# Recognition of a Deinococcus MarR regulator by a minibinder

The target is a MarR family transcriptional regulator from Deinococcus.

Target sequence: MSARMDNDTAALLERIRSDWARLNHGQGPDSDGLTPSAGPMLTLLLLERLHAALGREIERTYAASGLNAAGWDLLLTLYRSAPPEGLRPTELSALAAISGPSTSNRIVRLLEKGLIERREDERDRRSASIRLTPQGRALVTHLLPAHLATTQRVLAPLSAQEQRTLEELAGRMLAGLEQGV

Starting minibinder sequence: SRIREILSRKSAAEVIEILVNAEGYPSSLSAEQLDRFLRRAAREAYGPEAVNGTPEAEEGFKRFVIPFALIFLDP

Every structure and binding effect described here is a computed prediction, not a measurement.

## The aromatic core and the adjacent loop

The first mutant of the binder is Glu44His + Phe68Trp. Glu44, in helix 3, has no steady contact with the target, while Phe68, in helix 4, rests against target Ala138 and His142. Compared with the starting design, which is the reference until a mutant improves on it, the result is a large predicted loss. The mutant cannot be placed on the target with confidence. An indole may be too bulky for the space the phenyl ring fills, although an effect of His44 cannot be excluded.

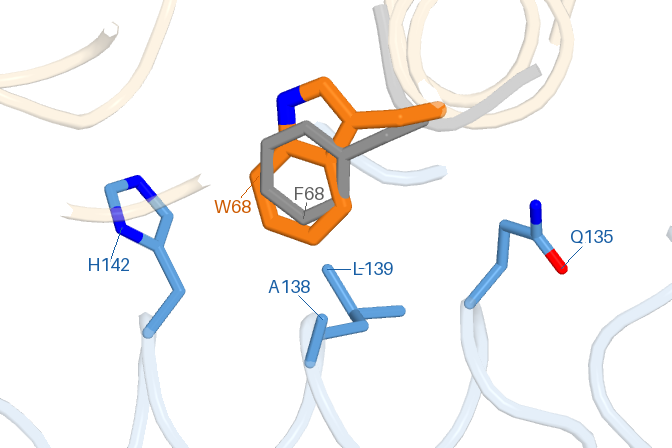
Phe68Trp is shown with the old side chain in gray, the new one in orange, and target Gln135, Ala138, Leu139 and His142 in blue. Each close-up shows one of several predicted models, with close polar atoms joined by dashes; only those that persist from model to model count as bonds in the text.

Tyr46Phe + Phe72Tyr removes a hydroxyl from one binder ring and adds one to another. Tyr46 lies against target Pro134, and Phe72 covers target Ala64, Ser65 and Leu139. The pair is predicted to bind far worse, and no reliable bound arrangement emerges. Burying a hydroxyl on a largely nonpolar patch could be costly, but either change may be responsible.

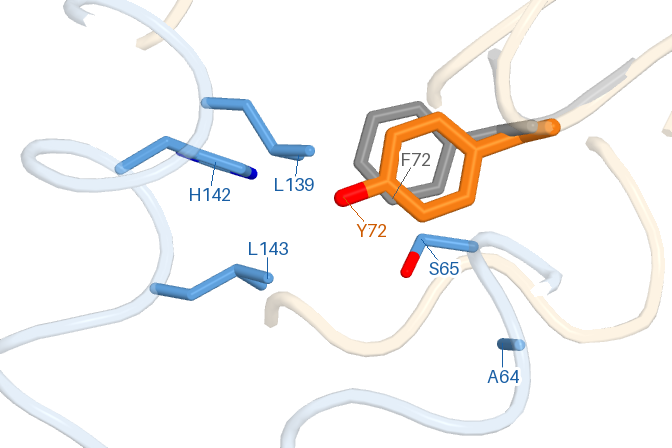
Phe72Tyr is shown with target Ala64, Ser65, Leu139, His142 and Leu143.

Tyr25Leu + Ser27Gln alters a binder loop in which Tyr25 hydrogen-bonds to target His142 and Ser27 just grazes the same residue. These changes are predicted to weaken binding. Gln27 forms a hydrogen bond to the backbone of His142, but Leu25 hardly reaches that histidine, and binder Pro26 loses its contact with target Ala64. The new bond apparently does not make up for what the loop gives away.

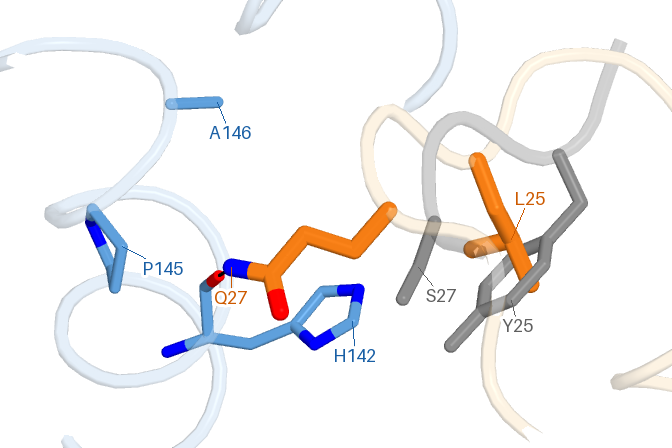
Tyr25Leu + Ser27Gln appears beside target His142, Pro145 and Ala146.

## Helix 4 and its surroundings

In Glu44Met + Phe64Val + Phe68Glu + Pro75Arg, two binder rings are replaced together. Phe64 sits against target Pro134 and Gln135, with a backbone hydrogen bond to the latter, and Phe68 meets target Ala138 and His142. Glu44 has no lasting partner, and Pro75 only skims target Ala64, Ser65, Gly66 and Lys113. A large predicted loss follows, with the binder's position left uncertain. Shrinking one ring's hydrophobic surface and exchanging the other for a charge is a plausible cause, though none of the four changes is isolated.

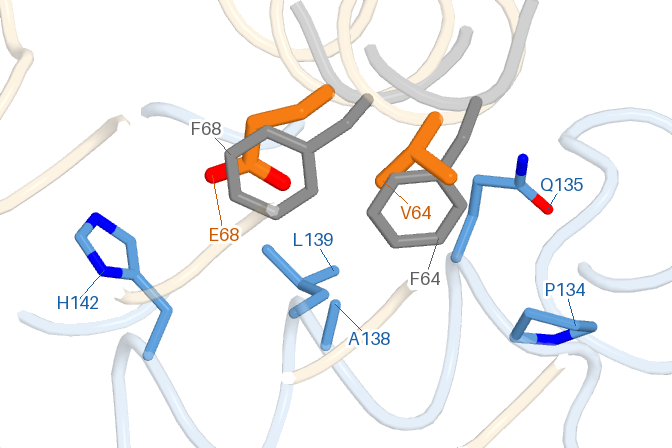
Phe68Glu and Phe64Val, laid onto the earlier design's pose, are shown with target Pro134, Gln135, Ala138, Leu139 and His142.

Phe72Asn changes only the ring that covers target Ala64, Ser65 and Leu139. It is predicted to weaken binding greatly and gives no trustworthy model of the complex. Here the effect belongs to a single position. A small polar amide probably cannot cover this patch as a phenyl ring does, and it costs more to remove from water.

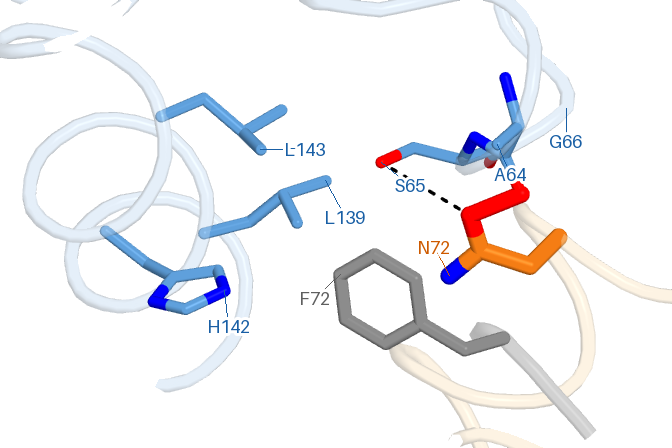
Phe72Asn is drawn among target residues including Ala64, Ser65, Leu139 and Leu143.

Ser27Glu + Phe68Tyr changes two binder neighbours of target His142: Ser27 brushes it, and Phe68 contacts both it and target Ala138. This mutant is predicted to bind worse, and its contacts cannot be assigned reliably. The added hydroxyl may be poorly accommodated, or the new charge in the loop may be unfavorable.

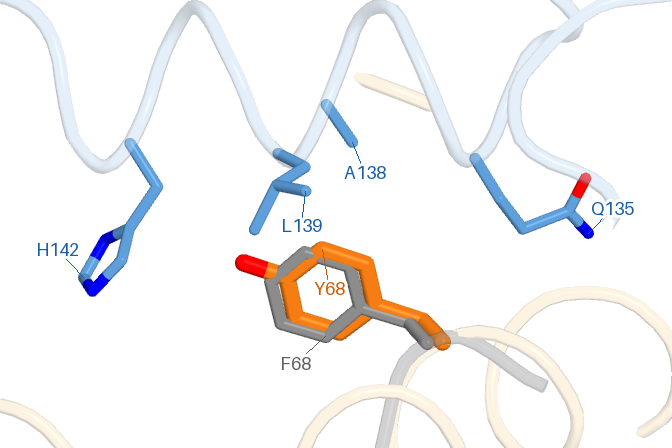
Phe68Tyr is shown facing target Gln135, Ala138, Leu139 and His142.

The next mutant is Gly24Trp + Glu44Val + Phe64Tyr + Ile71Ser. In the reference, Gly24 lightly touches target Ala64, Glu44 makes no steady contact, Phe64 engages target Pro134 and Gln135, and Ile71 nestles among target Ser65, Leu115 and Leu139. The predicted loss is large, and no dependable binding mode is found. Serine would give up isoleucine's hydrophobic contact with two leucines, which is one possible explanation among several.

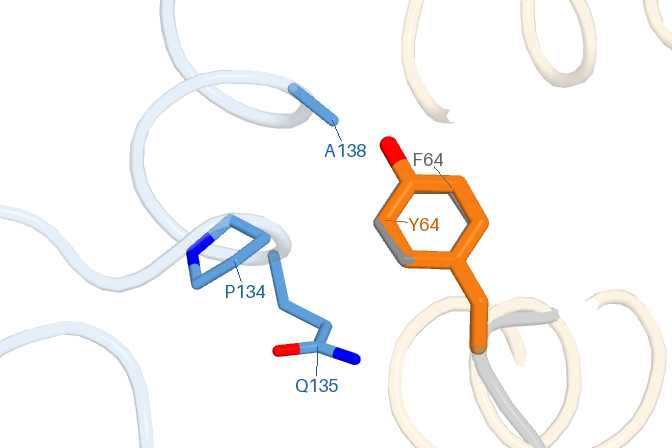
Phe64Tyr, superimposed on the earlier design's pose, is shown with target Pro134, Gln135 and Ala138.

Phe64Asn replaces just the binder ring that lies on target Pro134 and Gln135. The mutant is predicted to bind far worse, with no well-defined placement. Asparagine retains the main-chain atoms needed for a backbone hydrogen bond, so the likely deficit is the ring's packing, which may also hold that backbone in position.

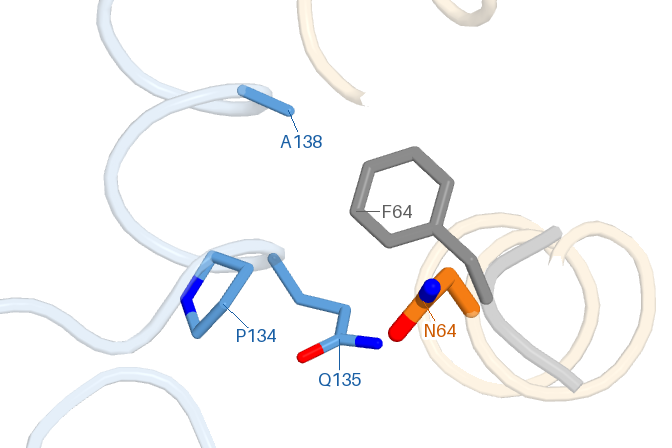
Phe64Asn is laid onto the earlier design's pose beside target Pro134, Gln135 and Ala138.

## Helix 3 and the neighbouring core

Phe37Trp + Pro75Ala enlarges the helix 3 ring that spans target Ala138, Thr141 and His142, and removes the terminal proline with its faint contacts around target Ser65. Together they bring a large predicted loss, and the modelled complex is too uncertain to read. Tryptophan may overfill the site, although the two changes cannot be separated.

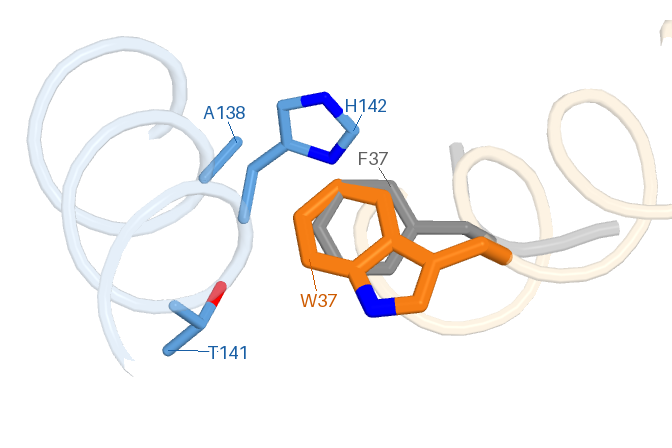
Phe37Trp is shown against target Ala138, Thr141 and His142.

Ala42Val adds two methyl groups at a helix 3 position with no steady target contact. It is predicted to strengthen binding, and this mutant becomes the reference. Val42 makes no steady contact either, but helix 4 engages differently: Phe64 now also meets target Ala138, Phe68 gains a backbone hydrogen bond to target Gln135, and Pro67 loosens its contact with that glutamine. The larger side chain may act indirectly, adjusting how the binder's helices sit together.

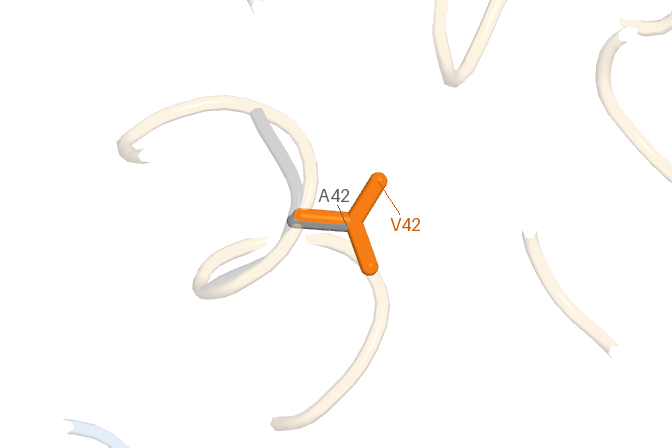
Ala42Val is shown with no target residue close enough to be drawn.

On this background comes Tyr25Ala + Glu44Asp + Phe68Ile + Ile71Met. Apart from Glu44, each old residue has partners on the target: Tyr25 bonds to His142, Phe68 engages Gln135, Ala138 and His142, and Ile71 contacts Ser65, Leu115 and Leu139. The mutant is predicted to bind far worse than the reference and has no convincing bound position. Removing two aromatic neighbours of target His142 is a likely contributor, though the blame cannot be apportioned.

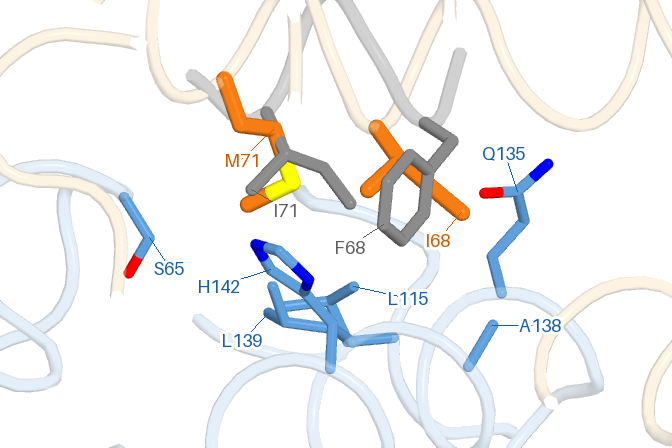
Ile71Met and Phe68Ile appear with target Ser65, Leu115, Gln135, Ala138, Leu139 and His142.

Leu34Glu puts a charge in helix 3 where leucine only grazes target His142. The outcome is a predicted loss. Glu34 touches the histidine just as lightly, and binder Phe68 picks up target Leu139, but both contacts gained with Val42 disappear. This suggests that Leu34 helps support the interface rings despite contributing little direct contact.

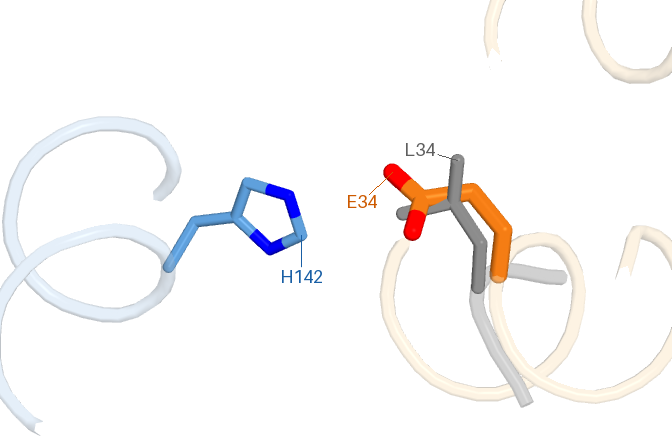
Leu34Glu is shown near target His142.

## The rim and the surface beyond it

Val20Arg + Glu44Asp + Thr54Ser + Arg63Glu changes four binder residues, none in steady contact with the target. The combination is predicted to bind better, and all four changes join Val42 in the reference. The new residues also lack steady contacts, so the contacts do not explain the gain, and no single change can be credited.

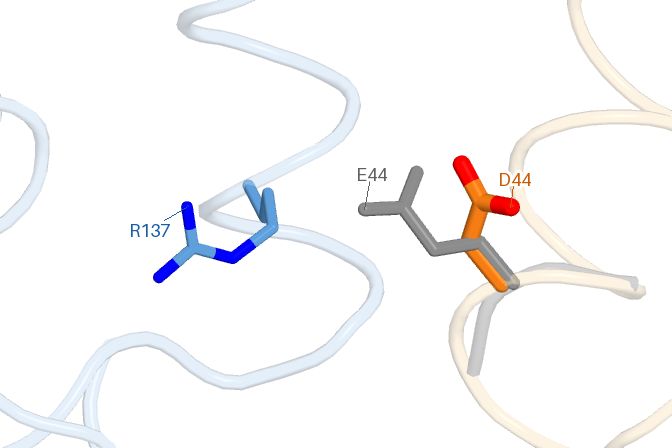
Glu44Asp is shown with target Arg137.

Pro26Ile replaces a loop proline that, in the current reference, rests on target Leu143. This is predicted to weaken binding sharply. Ile26 makes only glancing contacts with target Arg60, Thr61, Ala64, Leu143 and Ala146. Binder Glu23 takes over the hydrogen bond and packing at target His142 from Tyr25, and binder Phe64 loses its backbone bond to target Gln135. Proline's constrained backbone probably sets the loop shape that presents Tyr25.

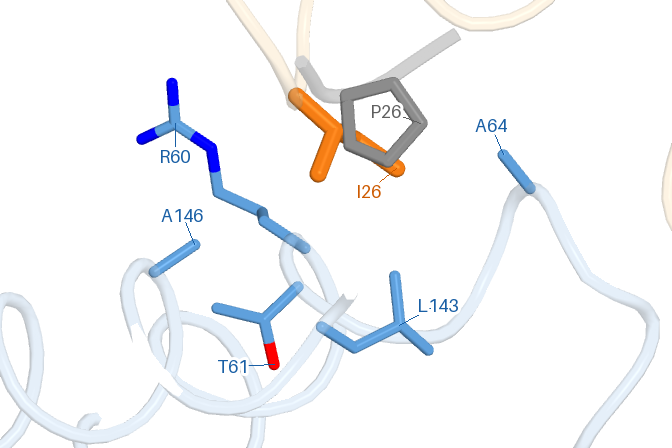
Pro26Ile is drawn with target Arg60, Thr61, Ala64, Leu143 and Ala146.

Ala41Gln + Pro67Lys lengthens two binder side chains that scarcely reach the target, Ala41 at Ala138 and Pro67 at Gln135. The pair yields a predicted gain and is kept. Gln41 now lies against target Ala138, and Lys67 against target Gln135. Long side chains can offer methylene groups for packing while leaving their polar ends in water, and removing a proline may also steady helix 4. Either change, or both, could account for the result.

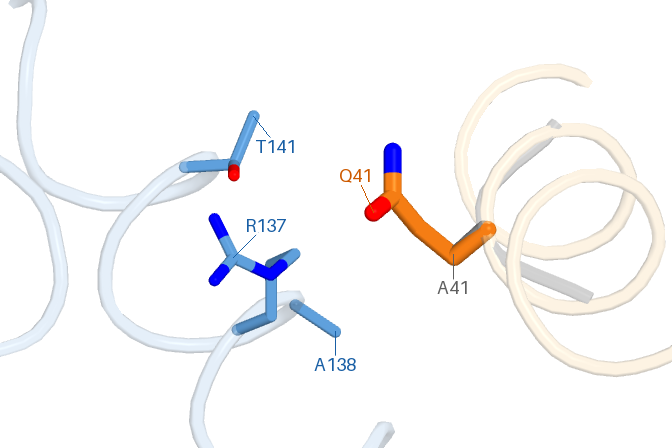
Ala41Gln is shown beside target Arg137, Ala138 and Thr141.

## The interface as a whole

The best design is Val20Arg + Ala41Gln + Ala42Val + Glu44Asp + Thr54Ser + Arg63Glu + Pro67Lys, which is predicted to bind far better than the start, with a confidently modelled interface.

Final sequence: SRIREILSRKSAAEVIEILRNAEGYPSSLSAEQLDRFLRRQVRDAYGPEAVNGSPEAEEGFKEFVIKFALIFLDP

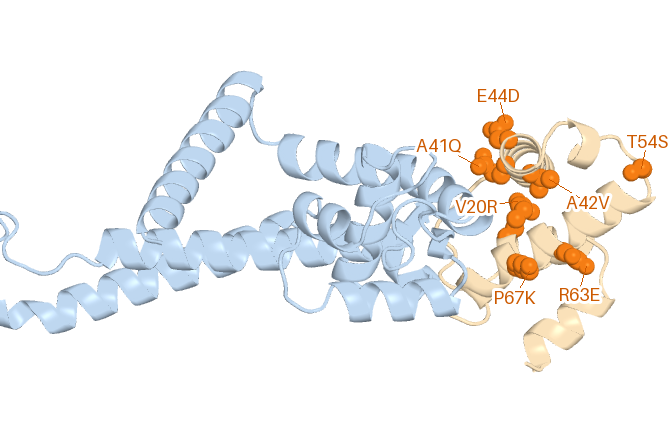
The final complex shows the target in pale blue and the binder in pale orange, with side chains that differ from the start as orange spheres.

The predictions favor a hydrophobic, largely aromatic binder face along the target helix that carries Pro134 to Leu143. Binder Ala45, Tyr46 and Phe64 cover target Pro134; binder Phe37 and Phe68 share target Ala138 and His142; and binder Ile71 and Phe72 bridge target Ser65 and Leu139. The case for phenylalanine is clearest at positions 64 and 72, where asparagine alone causes a large predicted loss. Keeping Phe37, Tyr46, Phe68 and Ile71 is also favored, though that evidence comes from combined changes.

Around this core, the predictions favor a binder loop with Pro26 and a Tyr25 that hydrogen-bonds to target His142, nonpolar support from Leu34 and Val42, and the longer polar pair Gln41 and Lys67 at the rim. They argue against making the core rings smaller, larger or more polar, placing an acid at position 34, or exchanging the loop proline for a branched side chain. Every predicted gain leaves the aromatic residues intact and changes positions beside or away from them.